Design review: a minibinder against a DUF2173 family protein

The target is a DUF2173 family protein from Pseudomonadota, and the sequence shown may be one domain of it. The binder is a 69-residue minibinder, changed a few residues at a time. Both the structures and the binding effects described here are computed predictions; nothing was measured.

Target sequence: MDLQKLMELPGALAAFTYSDRGDLQAHELREGTEITPQMLDLLSRSCVANLAIAGMEARGWEAVTGQSGFQPLKGFSVVGLEWSVVVNGNSGVVIRNRDVDYEAAFAALQVA

The site on the target combines a strand, K74 to V79, with the loop before it, Q67 to L73. Helix residues E57, A58 and W61 flank one side, and Y102, E103 and F106 form a separate patch. The surface is largely greasy, with charge at K74, E57 and E103.

Starting binder sequence: MNYDELKNEIIEILKEAAKKKKYTEMVEKIEDVLEKHGVPVVSYVIAVSEDNITADIEIKGVLLSIYSQ

The two are predicted to dock like this:
Amino acid sequence: MDLQKLMELPGALAAFTYSDRGDLQAHELREGTEITPQMLDLLSRSCVANLAIAGMEARGWEAVTGQSGFQPLKGFSVVGLEWSVVVNGNSGVVIRNRDVDYEAAFAALQVA
Amino acid sequence: MNYDELKNEIIEILKEAAKKKKYTEMVEKIEDVLEKHGVPVVSYVIAVSEDNITADIEIKGVLLSIYSQ
Repeated sequence: MDLQKLMELPGALAAFTYSDRGDLQAHELREGTEITPQMLDLLSRSCVANLAIAGMEARGWEAVTGQSGFQPLKGFSVVGLEWSVVVNGNSGVVIRNRDVDYEAAFAALQVA
Repeated sequence: MNYDELKNEIIEILKEAAKKKKYTEMVEKIEDVLEKHGVPVVSYVIAVSEDNITADIEIKGVLLSIYSQ
């Protein structure tokens, strides 16, 4: 994942990668941002947890309803008060809500 | 608060966004619905799959899990 390309998204404050266990691996921060590496490390664990919950829910709903299309998850976003985290795989970008383009963010995360 | 009405309004927003792939507009509409129903603004999770969008919104300790079916 090219973190510098993620940082080119309008309003991007931080871009990061993390392990399957939720350990922060690599990151880029916009100069002067309020985002810290400690916050990204916490976000990384939160992202693993959110993906695990969403995955269990998707599997459960397919089993109960008999419908397909809940899996696989392509990505998710945690929408906060002032910024959002957009995630695909083990990569994420933190974007200020007033500037966020979720479509562009998901597309950038999907492009290798 | 009328949770059934809130849920149904969000379902329609998710269905539209799943068809159009317009997630930014979706988030704006979700926030309008939450405000209309007096829901305090908190963080929530949007998950995207090929054919479905889900929204997990916690309101006063109750998690609403909503799917675009």

In the starting model, the binder's strand from Y44 to V48 paired with the target's strand through backbone hydrogen bonds. Its helix residues Y23, T24 and V27 covered the Y102 patch, and its S49 to N52 stretch lay along the target's G69 and F70. This starting design was the first running best.

The first mutant carried K22F, Y44I, S49A and N52F. In comparison to the running best, it showed a large predicted loss of affinity for the target, and it was dropped. Before the change, Y44 paired with the target's V79, the S49 side chain hydrogen-bonded to the backbone of G69, N52 lay against F70, and K22 sat loosely near E103. Afterwards the model could not place the binder reliably, so no new contacts can be read. S49A removed a hydroxyl that had been bonding, which may have contributed, but four mutations came together and none can be singled out.

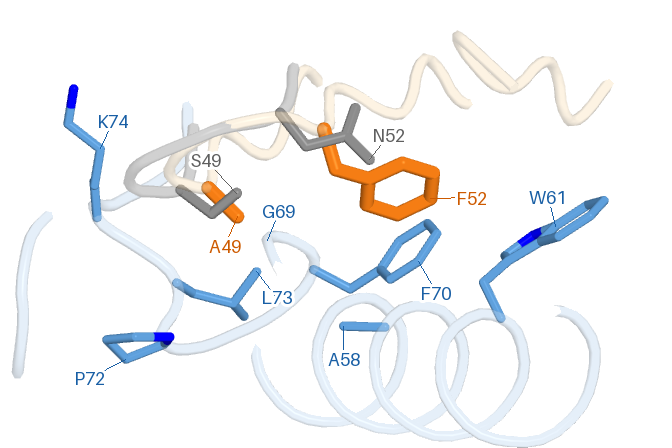
Close-up of S49A and N52F, with the old side chains gray, the new ones orange and the target's A58, W61, G69, F70, P72, L73 and K74 blue. In every panel, a dashed line is a polar contact in that particular model; a bond that most other predictions lack is treated as absent in the text.

Next came T24V with Y44F. Swapping in this pair left a weaker binder by prediction, so the starting design stayed in place. T24, on the binder's second helix, had used its side chain to hydrogen-bond to the backbone of the target's Y102 and to E103. Valine is similar in size but cannot hydrogen-bond through its side chain, a likely reason for the loss. The mutant had no dependable modelled pose to confirm it, and Y44F changed at the same time.

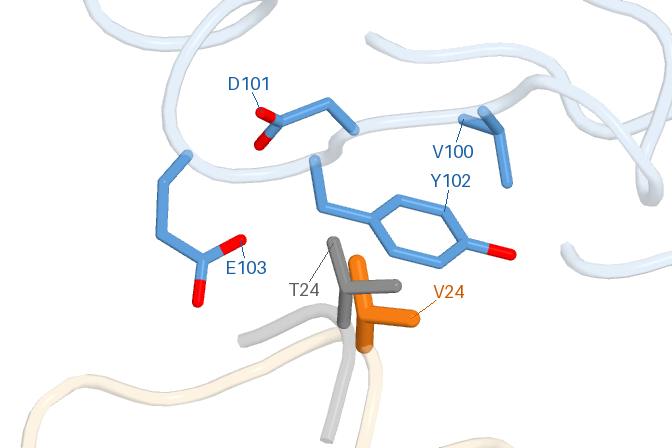
Close-up of T24V beside the target's V100, D101, Y102 and E103.

Y44F returned, this time with E50D. In this variant the interaction with the target was predicted to be strengthened, and both mutations were carried forward. F44 kept the backbone pairing with the target's V79 and still lay against it, while D50 kept the salt bridge to K74. The tyrosine hydroxyl had made no recorded bond to the target, so a purely greasy ring may simply suit V79 better. The result also makes Y44F a less likely culprit in the previous mutant, leaving more suspicion on T24V.

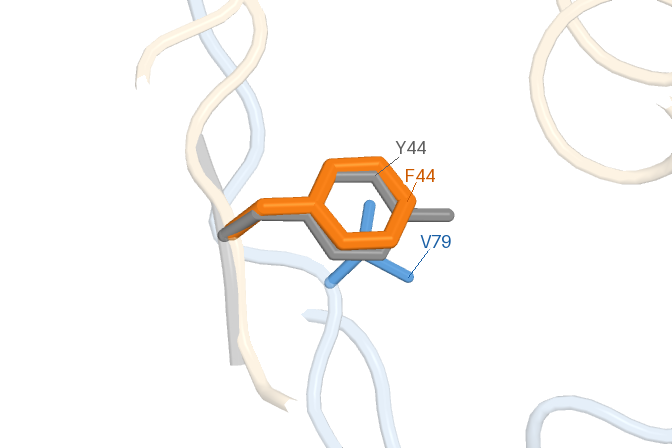
Close-up of Y44F against the target's V79.

The following mutant combined V45I, N52H and Y67P. In comparison to the running best, it showed a predicted gain in affinity for the target and became the new running best. H52 kept N52's contact with the target's F70 and added G69, plus a side-chain hydrogen bond to the backbone of S68. I45 settled against V78, and P67 still touched W61 and F70 despite losing the tyrosine ring. Nearby, S65 now hydrogen-bonded to W61. The extra polar contact from H52 is a plausible source of the gain, though the three mutations were not separated.

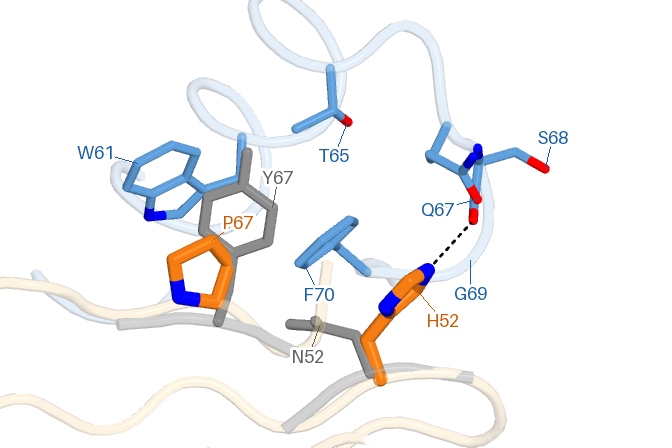
Close-up of N52H and Y67P with the target's W61, T65, Q67, S68, G69 and F70.

K21Y and S49I were tried together. Swapping them in left a much weaker binder by prediction, and neither was kept. K21 had sat near the target's E103 with only slight contact. S49 had held the backbone of G69 through its side chain and rested on F70. Isoleucine, like the alanine tried earlier, has no hydroxyl to make that bond, which may explain part of the loss. No reliable pose was available to show what replaced it.

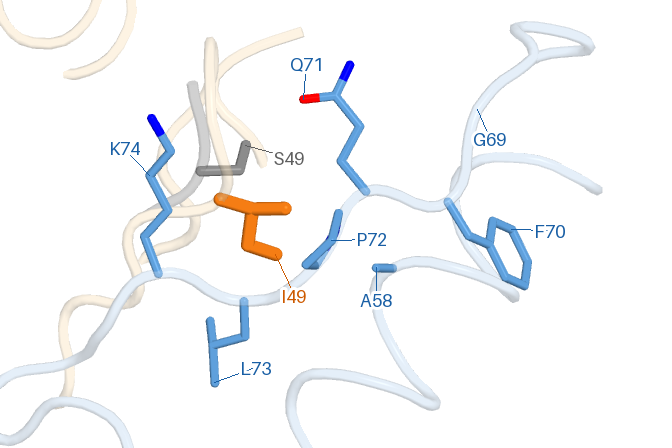
Close-up of S49I near the target's A58, G69, F70, Q71, P72, L73 and K74.

The next mutations were Y23A and S65D. In this variant the interaction with the target was predicted to be greatly weakened, so the running best was unchanged. Y23, on the second helix, had spread its ring over the target's Y102, E103 and F106; S65 had touched and hydrogen-bonded to W61. Alanine is far too small to cover the same aromatic patch, which probably hurt. S65D may have added to the damage, and the model gave no confident placement to tell them apart.

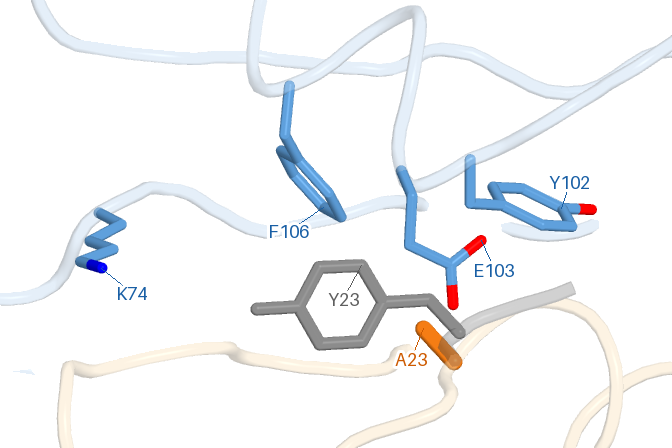
Close-up of Y23A beside the target's K74, Y102, E103 and F106.

F44L was paired with D51M. In comparison to the running best, the binder carrying them showed a predicted loss of affinity for the target, and it was set aside. L44 kept both the backbone pairing and the side-chain contact with the target's V79, and M51 still touched G69. A hydrogen bond between the binder's Q69 and the target's Q67 disappeared, but neither mutation was at that position. The contacts offer no clear account of the loss.

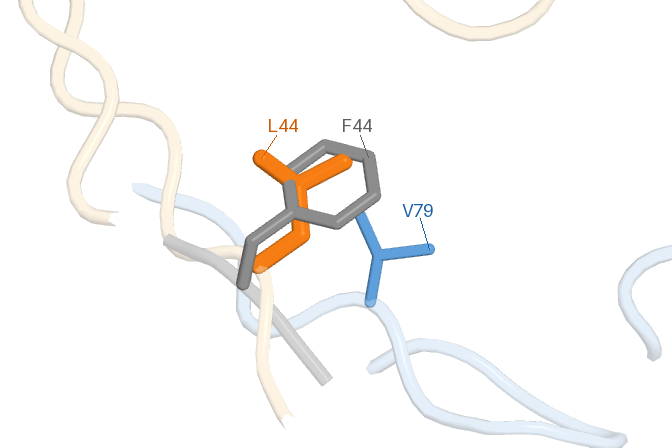
Close-up of F44L against the target's V79.

V42K and S43I, neighbours in the loop leading into the first strand, came next. Swapping them in gave a stronger binder by prediction, and both were carried forward. The contacts barely moved: K42 stayed at the edge of the target's V79 and L81, and I43 brushed V78, V79 and G80. Isoleucine is greasier than serine and may sit more comfortably beside those valines, but such light contacts do not fully explain the gain.

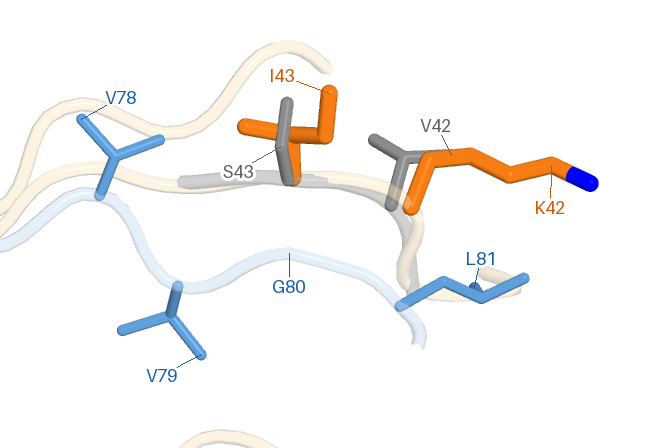
Close-up of V42K and S43I near the target's V78, V79, G80 and L81.

The mutant after that carried I46V and T54I. Its interaction with the target was predicted to be strengthened, making it the new running best. V46 preserved the backbone pairing with the target's S77. The visible change was at position 54, on the binder's second strand: T54 had only grazed the target, whereas I54 pressed against E57, A58, W61 and F70. The larger greasy side chain probably filled this pocket better, although I46V changed alongside it.

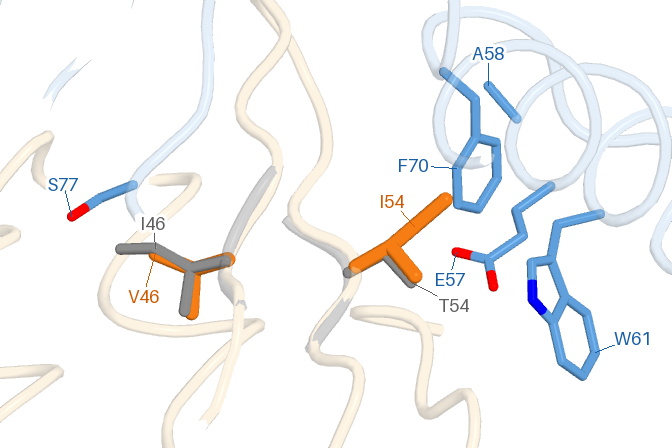
Close-up of I46V and T54I with the target's E57, A58, W61, F70 and S77.

I54T then reversed that change, together with P67F. In comparison to the running best, the mutant showed a large predicted loss of affinity for the target and was rejected. T54 kept only the contact with the target's F70, giving up E57, A58 and W61. F67 reached W61, F70 and also T65, yet S65's hydrogen bond to W61 was lost. Less greasy cover from position 54 is a reasonable explanation, and extra aromatic contact at 67 did not make up for it.

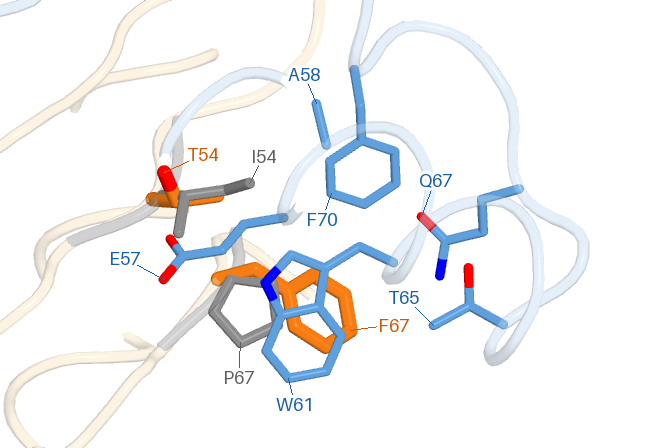
Close-up of I54T and P67F around the target's E57, A58, W61, T65, Q67 and F70.

I43V and D51S followed. Swapping them in left a binder predicted to bind about as well as the running best, which was retained. V43 had lighter contact than I43, which had rested on the target's G80 and L81. S51 touched G69 just as D51 had. Valine is still greasy, so it may meet the same modest need at this edge.

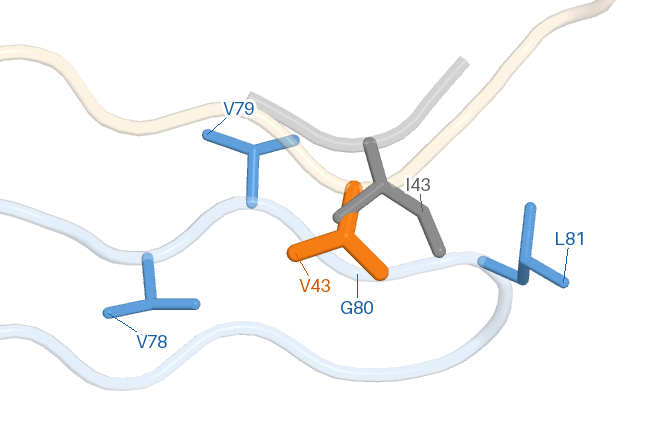
Close-up of I43V beside the target's V78, V79, G80 and L81.

The next pair was I45Q and D56A. In this variant the interaction with the target was predicted to be weakened, and the running best stood. Q45 still touched the target's V78 and added F76. A56 removed a negative charge that had sat close to the target's E57, a change that might have been expected to help. The likelier cost is a polar amide placed against a greasy surface, but the pair leaves that unproven.

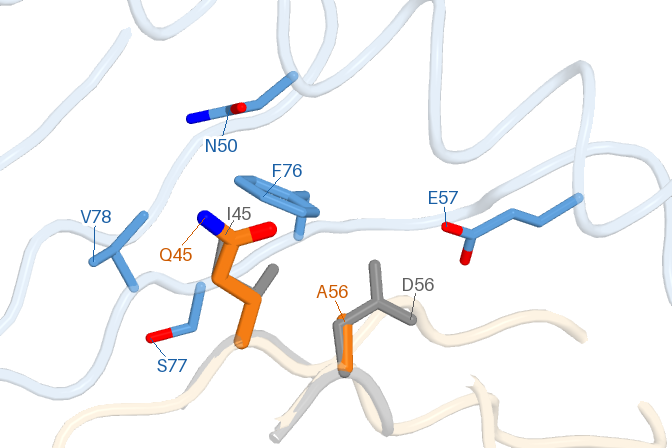
Close-up of I45Q and D56A with the target's N50, E57, F76, S77 and V78.

Position 45 changed again in a mutant carrying K22R and I45V. In comparison to the running best, it showed essentially no change in predicted affinity for the target, and it was not adopted. R22 kept a positive charge loosely near the target's E103, and V45 lay against F76 and V78. Both mutations preserved the character of the original side chain, which probably explains the even result.

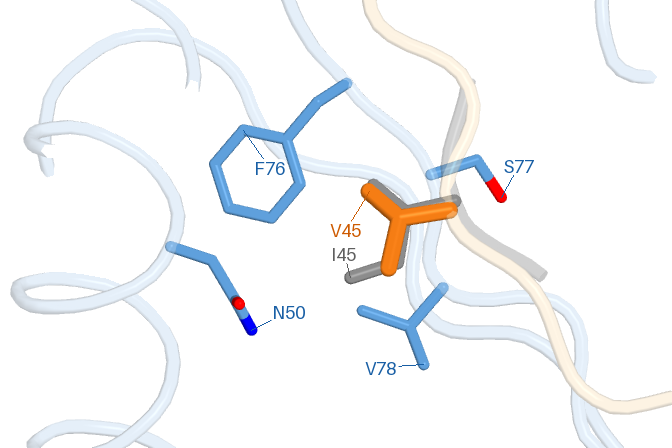
Close-up of I45V against the target's N50, F76, S77 and V78.

E31F and S49D were then introduced together. Swapping them in left a far weaker binder by prediction, and they were discarded. E31 had only brushed the target's V79, while S49 still held the backbone of G69 and touched F70. Aspartate, like alanine and isoleucine before it, lacks serine's hydroxyl, so losing that bond again fits the result. E31F cannot be cleared, because no trustworthy pose emerged.

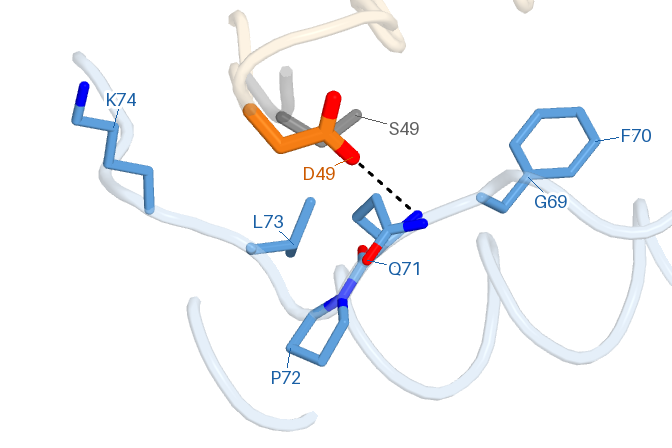
Close-up of S49D near the target's G69, F70, Q71, P72, L73 and K74.

A47V and P67L made up the next mutant. Its interaction with the target was predicted to be preserved, with no real change, so the running best continued. V47 pressed on the target's A54 and L73, where A47 had made only light contact, and L67 kept W61 and F70. Against this, D50 lost its salt bridge to K74, and I54 lost A58. These gains and losses may roughly have cancelled.

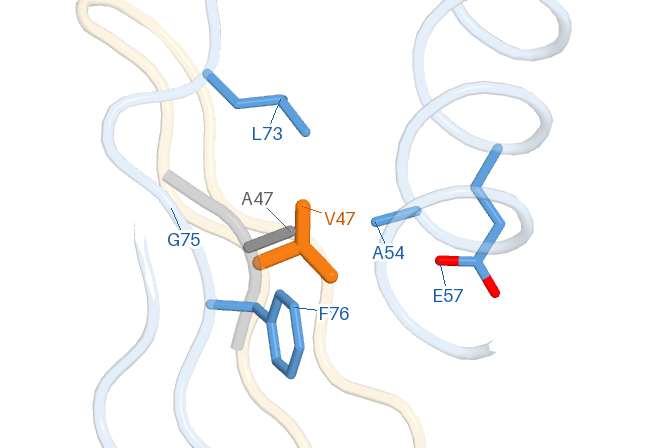
Close-up of A47V with the target's A54, E57, L73, G75 and F76.

Four mutations came next: E31D, F44L, V46I and V48I. In comparison to the running best, this binder showed practically no change in predicted affinity for the target and was not carried forward. All three strand positions kept their backbone pairing, F44L with V79, V46I with S77 and V48I with K74 and G75. I48 also gained side-chain contact with K74 and G75, while V27 and I43 lost some of theirs. Exchanging one greasy side chain for another probably changed little here.

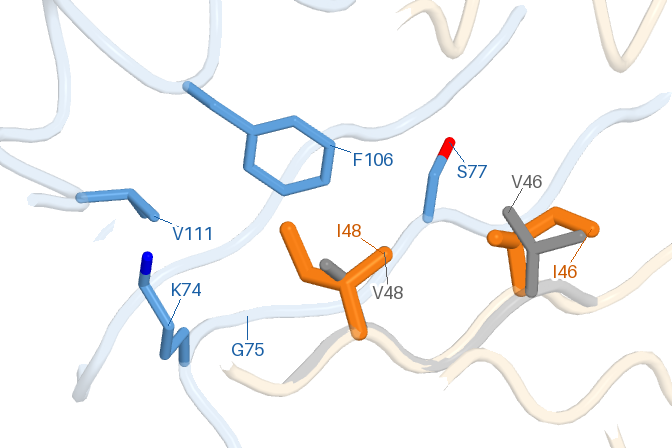
Close-up of V46I and V48I beside the target's K74, G75, S77, F106 and V111.

V48I was tried again, now with S65P and Q69K. Swapping in all three left a much weaker binder by prediction, and none was kept. V48I had just been tolerated in other company, so it is a less likely cause. S65 had hydrogen-bonded to the target's W61, and Q69 had lain against T65 and Q67. Proline's side chain cannot hydrogen-bond, a possible reason for the loss, but Q69K is confounded with it and the pose was unreliable.

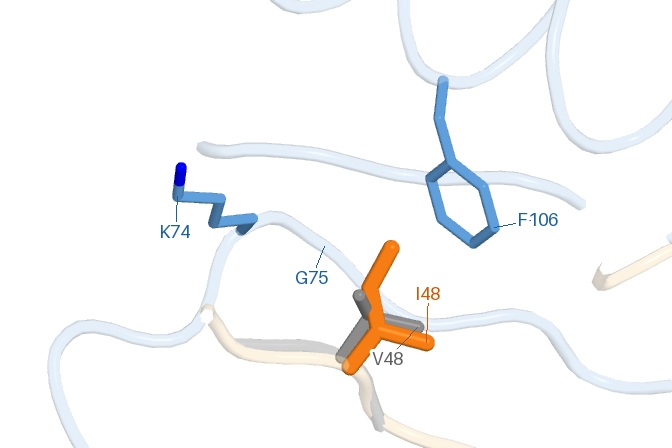
Close-up of V48I against the target's K74, G75 and F106.

The next mutant carried V41E, E58V, V62K and S65N. In this variant the interaction with the target was predicted to be strengthened, and all four mutations were carried forward. E41 stayed at the fringe of L81, and positions 58 and 62 had no steady contact with the target before or after. The clear change was N65, which kept the hydrogen bond to W61 and added contact and a hydrogen bond with E57. Asparagine's longer polar side chain may explain the gain, though the other three mutations could have contributed.

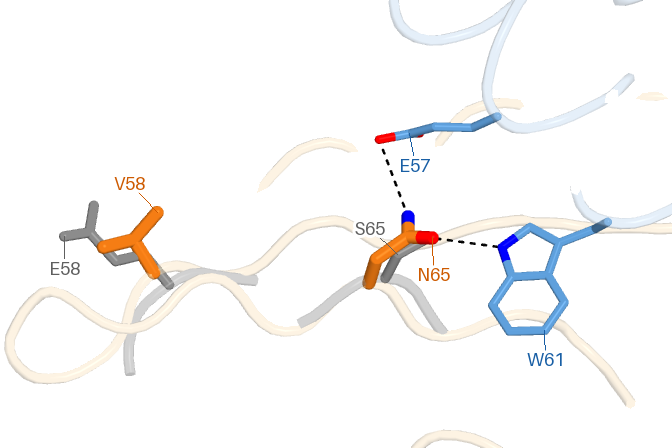
Close-up of E58V and S65N with the target's E57 and W61.

That mutant finished as the overall best, predicted to bind far better than the starting design. Its modelled pose was confident and kept the original strand pairing and the helix contacts at Y102 and E103.

Final binder sequence: MNYDELKNEIIEILKEAAKKKKYTEMVEKIEDVLEKHGVPEKIFIVAVSDDHIIADIVIKGKLLNIPSQ

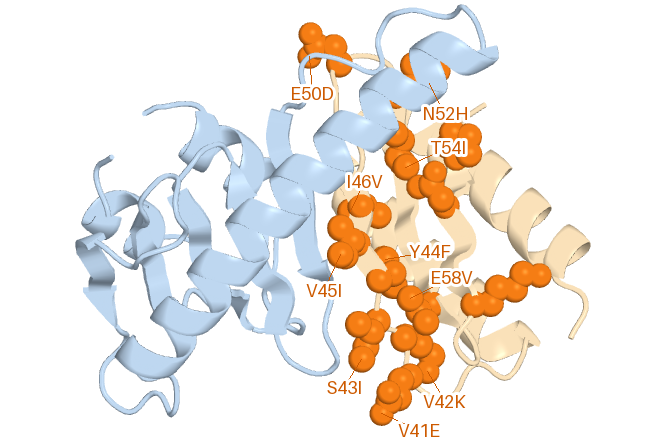
The whole final complex, with the target pale blue, the binder pale orange and the side chains that differ from the start shown as orange spheres.

The predictions favor a binder that pairs its strand with the target's K74 to V79 and keeps greasy side chains along it. Positions 44, 46 and 48 tolerated several such swaps while holding their backbone bonds, and position 45 accepted valine or isoleucine, whereas glutamine appeared in a weaker mutant. At the Y102 patch, they favor an aromatic ring at 23 and a side chain that can hydrogen-bond at 24, though each was tested only alongside another mutation.

Serine at 49 looks worth keeping: alanine, isoleucine and aspartate all appeared in mutants with large predicted losses, always in company. Position 54 wants a bulky greasy side chain against E57, A58, W61 and F70. Position 65 wants a small polar one that can reach W61 and preferably E57; aspartate and proline there both came with large losses. Histidine at 52 suits the G69 and F70 loop. At 67, proline and leucine were compatible with good predicted binding, while phenylalanine came with a large loss that I54T may explain.

The salt bridge from position 50 to K74 is sensible chemistry, but one mutant lost it without a predicted penalty. D56 still sits near the target's E57, like charge beside like, and its removal was tested only together with I45Q. Testing that change alone would be a useful next step.